Antibody design against a DNA polymerase beta domain protein

The site on this target, a DNA polymerase beta domain protein region from Chrysiogenaceae, posed a problem of mixed chemistry. Its helices presented aliphatic side chains and tyrosines beside a histidine and a glutamate, so a binder had to cover nonpolar surface while accommodating polar groups that would otherwise face water.

Target sequence: MLHEALKQTNLTAEETRALEKALKQVKTKFAKVVTNAVIYGSTIKQSEPVKRKDLNVLVIMNQKDNDVARSLEEVLEQVDKKIKLDLKILSLEEYVAEAHLESSFYRKVTQEGVEIYKNDELLEPVSS

Starting antibody Fv: VH: QVQLKESGPGLVAPSQSLSITCTVSGFSLTSAVIHWVRQPPGKGLEWLGVIMAGVNPIYNSALMSRLSINRDNSKSQVFLKLNSLQTDDTAIYYCARIVMSDGILKAYWGQGTLVTVSA VL: DIQMTQSPASLSASVGETVTITCRASENINNALAWYQHKQGKSPQLLVYNADSLEEGVPSRFSGSGSGTQFSLKINSLQPEDFGSYYCQHYLSLPWTFGGGTKLEIK

In silico complex, binder last:
Amino acid sequence: MLHEALKQTNLTAEETRALEKALKQVKTKFAKVVTNAVIYGSTIKQSEPVKRKDLNVLVIMNQKDNDVARSLEEVLEQVDKKIKLDLKILSLEEYVAEAHLESSFYRKVTQEGVEIYKNDELLEPVSS
Amino acid sequence: QVQLKESGPGLVAPSQSLSITCTVSGFSLTSAVIHWVRQPPGKGLEWLGVIMAGVNPIYNSALMSRLSINRDNSKSQVFLKLNSLQTDDTAIYYCARIVMSDGILKAYWGQGTLVTVSA
Amino acid sequence: DIQMTQSPASLSASVGETVTITCRASENINNALAWYQHKQGKSPQLLVYNADSLEEGVPSRFSGSGSGTQFSLKINSLQPEDFGSYYCQHYLSLPWTFGGGTKLEIK
């Protein structure tokens, strides 16, 4: 999923590696909480390579939980020494509120962003 | 100008599925928030669910086991599917774009399409 | 889920009268309350949003009031085109819910 999603982007190998480390942490420590993750920013889909100070990442949790959000920040902002991940962490309810406002943030993420993680199992019906 | 238009099957038998298409124009569906609402004959309005970008649709809990909402941004279409139909699923079905822009609620409704569930 | 209790369920009135429809929310919804008019064969029409803000093009004889859990829609000097059904609806959070409606009929 990550490598296919990143074909739309101009991310460097170092940026890609930082995201791989971050997603490994999500899958091992936050799999029951994180439903979606999106990279965004005006420069990530430009055809020319771009130097960035940090990489913007939206993380959506299934429910609001300030302790989990703090843990996400602590873990994910420290995955790489060179590449800084600038996290925006929202609950699903908070994201829905942004969508109904058609806020500048919601428009930015949905127009510029690339989905790098989705947990379909939190949303699948229980079989049998 | 913003327009929404529902197209549905009209008459459907019980236990089957209905599918309704909402075709939009005058705005890009990519970031749009689209709601579905129905009104059974002689009864009130019932919210069914909403679809938006970046997360899965959110449904009325009473119907979520039978209901799905999908979209195709390239066709400017949103789809409602309701499975295991019963006669009390007879209703006029609406799609609507309802958003708060600069403190003003803007509501754009389709004309509605009647679906009758009858043997 | 937030429940909306609307009263009365039906109301008969004459042209020129003033009527009031009320709506109670099961929990605080601040001012996230809309009023719709719905006539048979037509789409719902927004009348009031944010509890007391009149939608563009809606006659000034309509007014909304209230906040928190108690809300009202007042229609002064009823006109023939005002007969139909009215619904309150909250939009504080999902799921959205409508009141049960008020059918306003000519006396």
């Amino acid at each position: 999923m990550l490598h296919e999603a990143l074909k739309q982007t101009n991310l460097t190998a170092e940026e890609t590696r930082a995201l791989e480390k971050a997603l490994k942490q999500v899958k091992t420590k936050f799999a029951k909480v994180v439903t979606n993750a999106v990279i965004y920013g005006s420069t990530i889909k430009q055809s020319e390579p771009v130097k960035r100070k940090d990489l913007n990442v939206l993380v959506i949790m299934n429910q609001k939980d300030n302790d989990v959000a703090r843990s996400l920040e602590e873990v994910l902002e420290q995955v790489d020494k060179k590449i800084k991940l600038d996290l925006k962490i929202l609950s699903l309810e908070e994201y829905v509120a942004e969508a109904h406002l058609e806020s500048s943030f919601y428009r930015k993420v949905t127009q510029e962003g690339v989905e790098i993680y989705k947990n379909d199992e939190l949303l699948e019906p229980v079989s049998s | 100008q913003v327009q929404l238009k529902e197209s549905g099957p009209g008459l459907v038998a019980p236990s089957q599925s209905l599918s309704i298409t909402c075709t939009v124009s005058g705005f890009s569906l990519t970031s749009a928030v689209i709601h579905w609402v129905r009104q059974p004959p002689g009864k009130g309005l019932e919210w069914l669910g909403v679809i938006m970008a970046g997360v899965n649709p959110i449904y009325n809990s009473a119907l979520m086991s039978r209901l799905s909402i999908n979209r195709d941004n390239s066709k400017s279409q949103v789809f409602l599917k309701l499975n295991s139909l019963q006669t009390d699923d007879t209703a006029i079905y609406y799609c609507a774009r309802i958003v708060m822009s600069d403190g003003i609620l803007k509501a754009y409704w389709g004309q509605g399409t009647l679906v009758t569930v009858s043997a | 889920d937030i429940q909306m209790t609307q009263s009365p369920a039906s109301l008969s009135a004459s042209v020129g009268e003033t009527v009031t429809i009320t709506c109670r929310a099961s929990e605080n919804i601040n001012n996230a309350l809309a009023w719709y008019q719905h006539k048979q064969g037509k789409s719902p029409q927004l009348l009031v949003y944010n509890a007391d803000s009149l939608e563009e093009g809606v006659p000034s004889r309509f007014s909304g009031s209230g906040s928190g859990t108690q809300f009202s829609l007042k229609i002064n000097s009823l006109q023939p085109e005002d007969f139909g059904s009215y619904y309150c609806q909250h939009y504080l959070s999902l799921p959205w819910t409508f009141g049960g409606g008020t059918k306003l009929e000519i006396k």

All structures and changes in binding described here came from computation, and none was measured. HC and LC denote the antibody's heavy and light chains, each numbered sequentially.

In the starting model, the second HC binding loop lay against target Leu92, Tyr95, Val96 and Tyr106. HC Val33, HC His35 and LC Trp96 surrounded target His100, and HC Arg97 paired with target Glu102. Each variant was made from and compared with the reference, meaning the best design up to that point.

1. HC H35N + I58Y reduced predicted binding relative to the starting design. HC His35 had hydrogen-bonded to target His100 and rested against it, whereas Asn35 made no lasting contact. HC Ile58 had only grazed target Val96, and the larger tyrosine reached target Leu92 and Glu93. LC Tyr91 also gained contact with target His100 as HC Val33 lost it. The effects of the two edits could not be separated, and both were dropped.

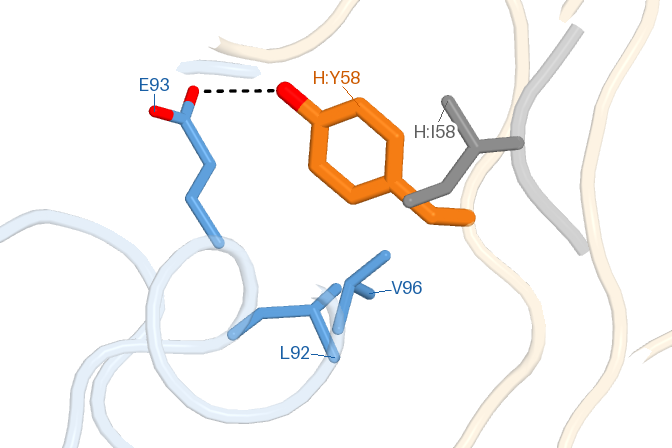
HC I58Y is shown beside target Leu92, Glu93 and Val96, with the old side chain gray, the new one orange and target residues blue. In every panel, a dashed line is a polar contact in that particular model; only those that persist from model to model count as bonds in the text.

2. HC R97W was predicted to be damaging. The arginine, in the third HC loop, had formed a salt bridge with target Glu102. Tryptophan offered that carboxylate a hydrogen bond but no opposing charge, and HC His35 stopped packing against target His100. Loss of the charge pair was the likely cause, and the arginine stayed.

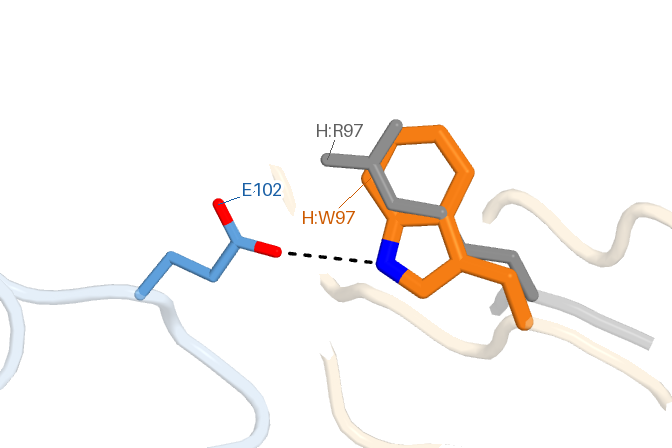
HC R97W is shown with target Glu102.

3. With HC V33I, predicted binding was essentially unchanged. Valine, in the first HC loop, had fitted against target Ala99 and His100, while the larger isoleucine only brushed Ala99. HC His35 lost both its hydrogen bond and its packing with target His100, which suggested that those contacts were dispensable here. The reference kept valine.

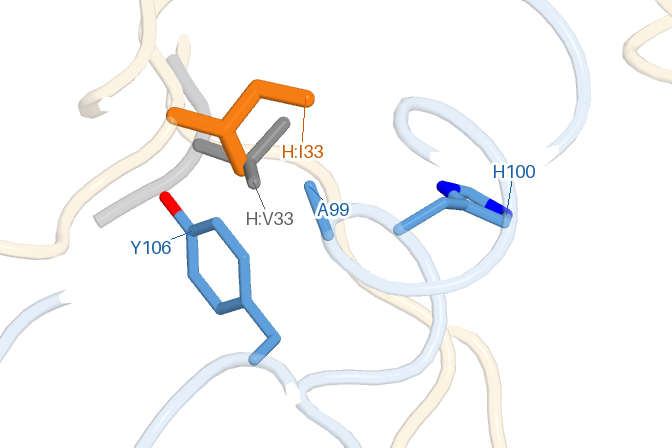
HC V33I appears beside target Ala99, His100 and Tyr106.

4. HC V33E sharply reduced predicted binding and was discarded. The complex could not be modelled reliably, so there were no new contacts to interpret. Since valine and isoleucine had both been accommodated next to target Ala99, a plausible cause was the cost of burying a carboxylate in a largely nonpolar spot.

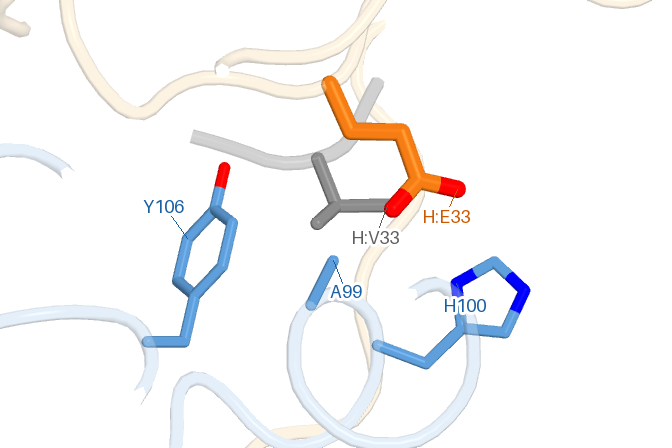
HC V33E is drawn with target Ala99, His100 and Tyr106.

5. HC S31T was predicted to be tolerated, without a gain. This first-loop position kept its backbone hydrogen bond to target Tyr106, but threonine, with its extra methyl group, packed against target Thr110 where serine had made a hydrogen bond. HC Ile98 also replaced HC His35 in packing against target His100. These exchanges appeared to balance, and serine was retained.

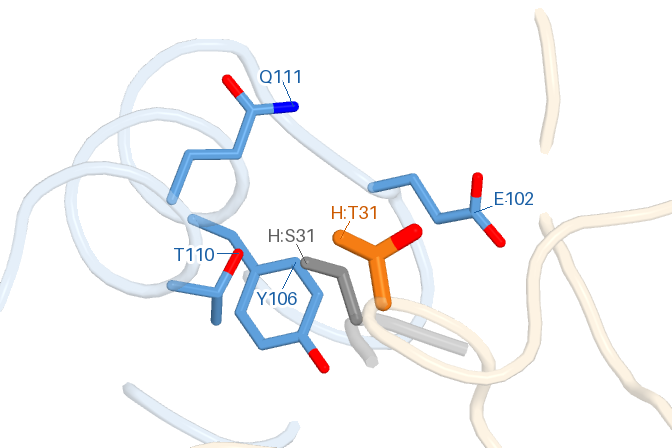
HC S31T is shown among target Glu102, Tyr106, Thr110 and Gln111.

6. HC M52I + I104K improved predicted binding, and this variant became the reference. In the second loop, HC Met52 had contacted target Val96 alone, whereas the branched isoleucine met Val96, Ala99 and Tyr106. HC position 104, in the third loop, had no persistent target contact as either isoleucine or lysine. Broader nonpolar packing was a possible explanation, but the pair did not show which edit mattered.

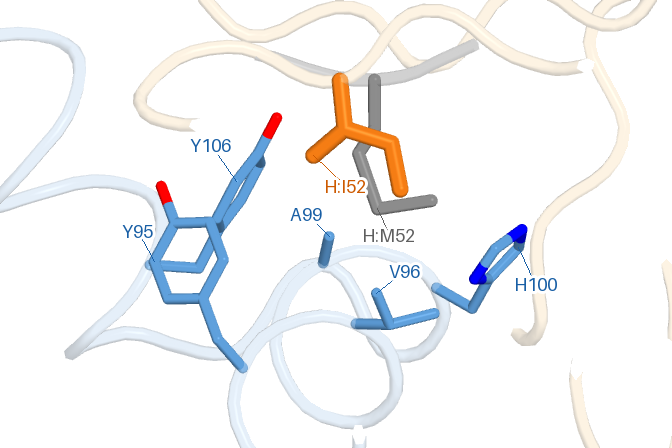
HC M52I is shown with target Tyr95, Val96, Ala99, His100 and Tyr106.

7. HC N56K was predicted to be advantageous and was carried forward. In the reference, this second-loop asparagine had hydrogen-bonded to target Lys118 and lain against Lys118 and Leu123. Lysine exchanged those contacts for a hydrogen bond to the backbone of target Asp120, and the backbone of HC Gly54 gained one to target Asn36. The longer donor may have let the loop settle more favorably. Despite the opposite charges, no salt bridge to Asp120 appeared.

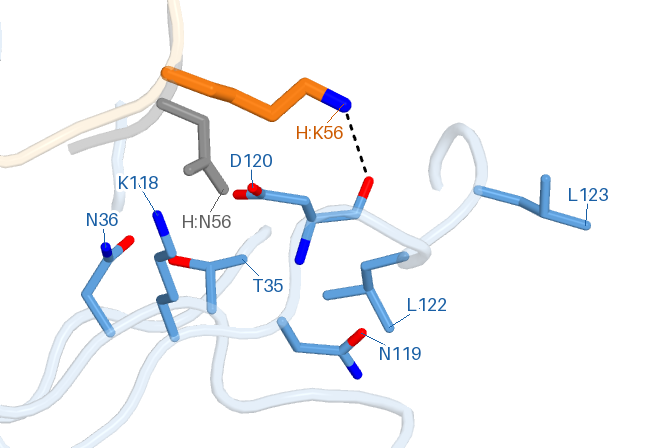
HC N56K appears with target residues including Asn36, Lys118, Asp120 and Leu123.

8. HC M100Q left predicted binding about the same. Methionine, in the third loop, had leaned on target Leu101, and glutamine gave up that contact while preserving the main-chain hydrogen bond to the backbone of target His100. The side-chain packing therefore seemed to contribute little. The edit was not adopted.

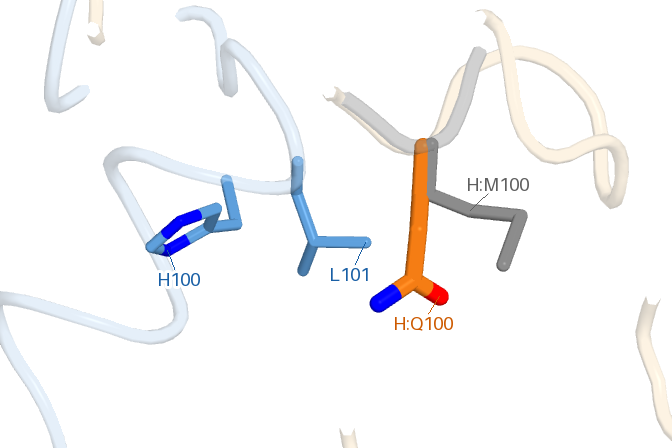
HC M100Q is drawn beside target His100 and Leu101.

9. HC I52M, a return to the starting residue, was predicted to be tolerated. Methionine held contact with target Val96 and Ala99 but lost the one isoleucine had made with target Tyr106. This neutral result cautioned against crediting isoleucine alone for variant 6, although the background now also included HC Lys56. The reference kept isoleucine.

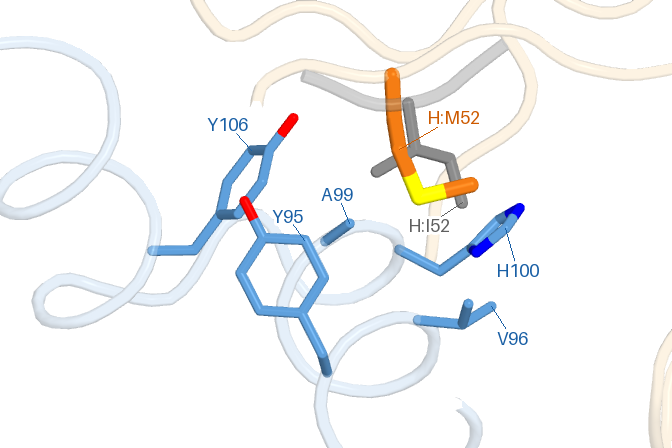
HC I52M is shown among target Tyr95, Val96, Ala99, His100 and Tyr106.

10. After HC G54S, predicted binding was effectively unchanged. Serine preserved glycine's backbone hydrogen bond to target Asn36 and added no contact of its own, though HC Lys56 came to rest against target Asp120. The second loop evidently had room for a small side chain here, but the reference stayed as it was.

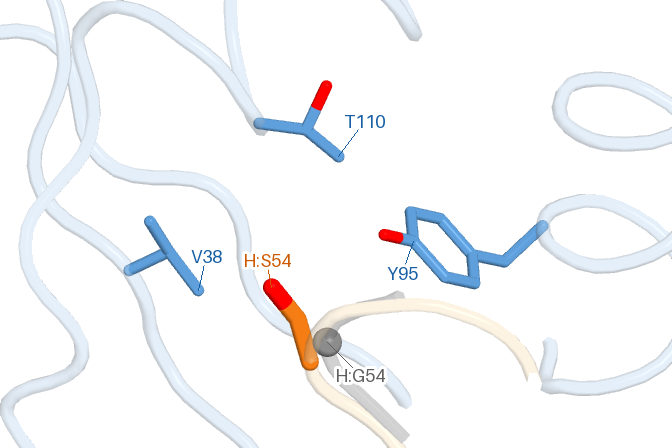
HC G54S appears near target Val38, Tyr95 and Thr110.

11. HC G54F improved predicted binding and entered the reference. The backbone hydrogen bond to target Asn36 persisted, and the ring spread across target Val38, Thr110, Gly113 and Glu115. Covering surface that neither glycine nor serine reached probably supplied the gain. Contacts with target His100 shifted too: HC Met100 gained packing there, HC Val33 lost it, and HC His35 lost its hydrogen bond.

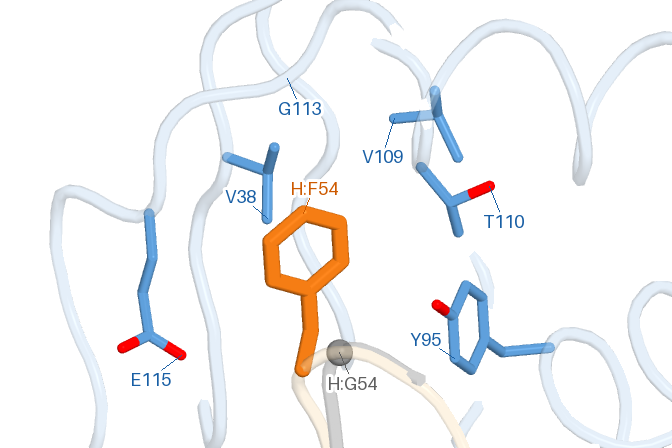
HC G54F is shown with target residues including Val38, Thr110, Gly113 and Glu115.

12. HC V55T was predicted to be severely damaging and was rejected. Both side chains sat against target Leu92 and Tyr95, and the only contact lost was the packing of HC Met100 against target His100, so the contacts alone did not explain so large a drop. Threonine resembles valine in shape but has a hydroxyl in place of a methyl, and burying that polar group in a hydrophobic patch may have been costly.

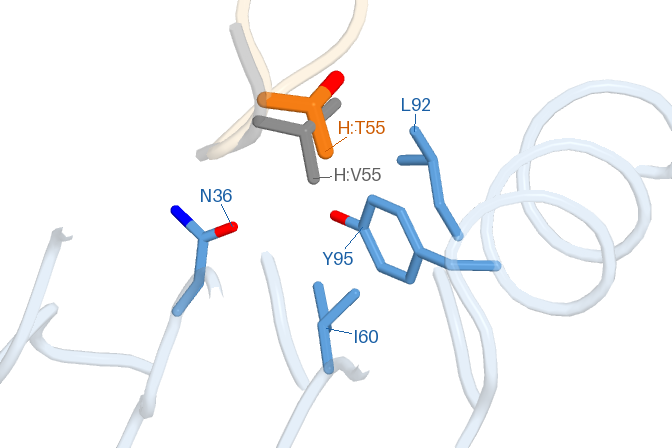
HC V55T is drawn among target Asn36, Ile60, Leu92 and Tyr95.

13. HC F54Y made no appreciable difference to predicted binding. Tyrosine still covered target Val38, Thr110 and Glu115, and touched Val109 in place of Gly113. It added a side-chain hydrogen bond to the backbone of target Val109, and its own backbone bonded to target Lys118 as well as Asn36. The new bonds may only have repaid the cost of shedding water, and phenylalanine was retained.

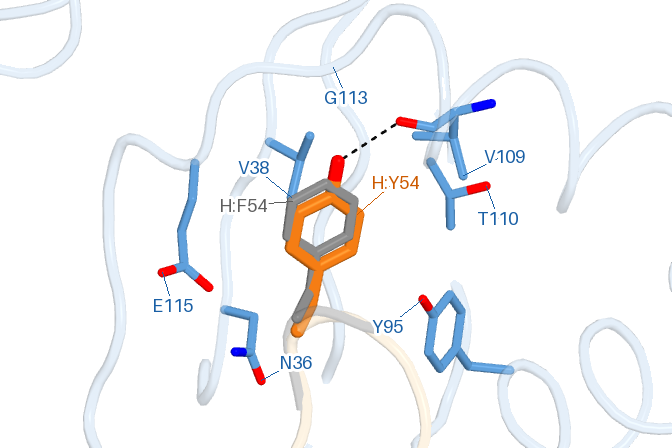
HC F54Y appears with target residues including Asn36, Val38, Val109, Thr110 and Glu115.

14. HC V99N was predicted to be tolerated but brought no benefit. Asparagine lay against target Glu102 as valine had, and HC Met64 picked up a contact with target Pro125. This third-loop position seemed to accept either a polar or a nonpolar side chain of modest size. The reference kept valine.

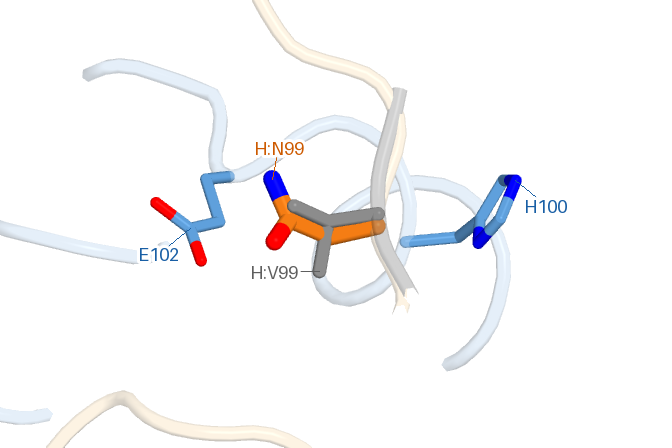
HC V99N is shown beside target His100 and Glu102.

The best design overall was variant 11, which carried HC M52I + G54F + N56K + I104K with the LC unaltered. Its predicted binding was greatly improved over the start, and its interface was modelled with confidence.

Final sequence: VH: QVQLKESGPGLVAPSQSLSITCTVSGFSLTSAVIHWVRQPPGKGLEWLGVIIAFVKPIYNSALMSRLSINRDNSKSQVFLKLNSLQTDDTAIYYCARIVMSDGKLKAYWGQGTLVTVSA VL: DIQMTQSPASLSASVGETVTITCRASENINNALAWYQHKQGKSPQLLVYNADSLEEGVPSRFSGSGSGTQFSLKINSLQPEDFGSYYCQHYLSLPWTFGGGTKLEIK

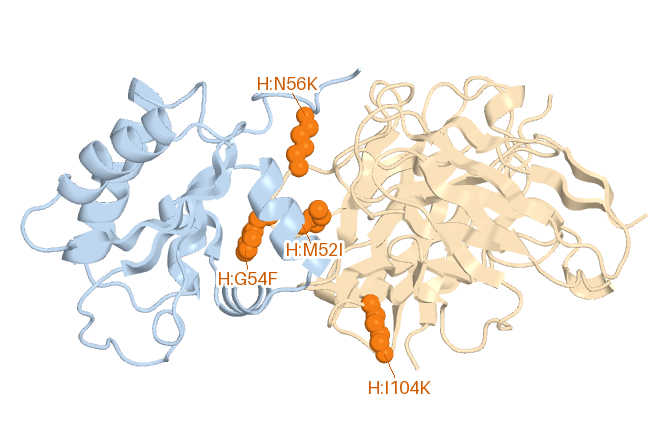
The whole final complex is shown with the target pale blue, the binder pale orange and the side chains that differ from the start as orange spheres.

The predictions favored an interface built around the second HC loop. That meant an aromatic ring at HC 54 over target Val38 and Thr110, valine at HC 55 against target Leu92 and Tyr95, and lysine at HC 56 reaching the backbone of target Asp120. Either isoleucine or methionine served at HC 52, against target Val96 and Ala99. Elsewhere they favored an aliphatic residue at HC 33 and a positive charge at HC 97 opposite target Glu102. Backbone hydrogen bonds from HC Ser31, Ala53 and Met100 and packing by LC Leu94 and Trp96 supported the modelled interface, while HC 31, 99 and 100 each accepted the substitution tried. The contribution of HC Lys104 remained unresolved.

The predictions argued most strongly against a carboxylate at HC 33 or a hydroxyl at HC 55, and also against tryptophan at HC 97 and the pair HC H35N + I58Y.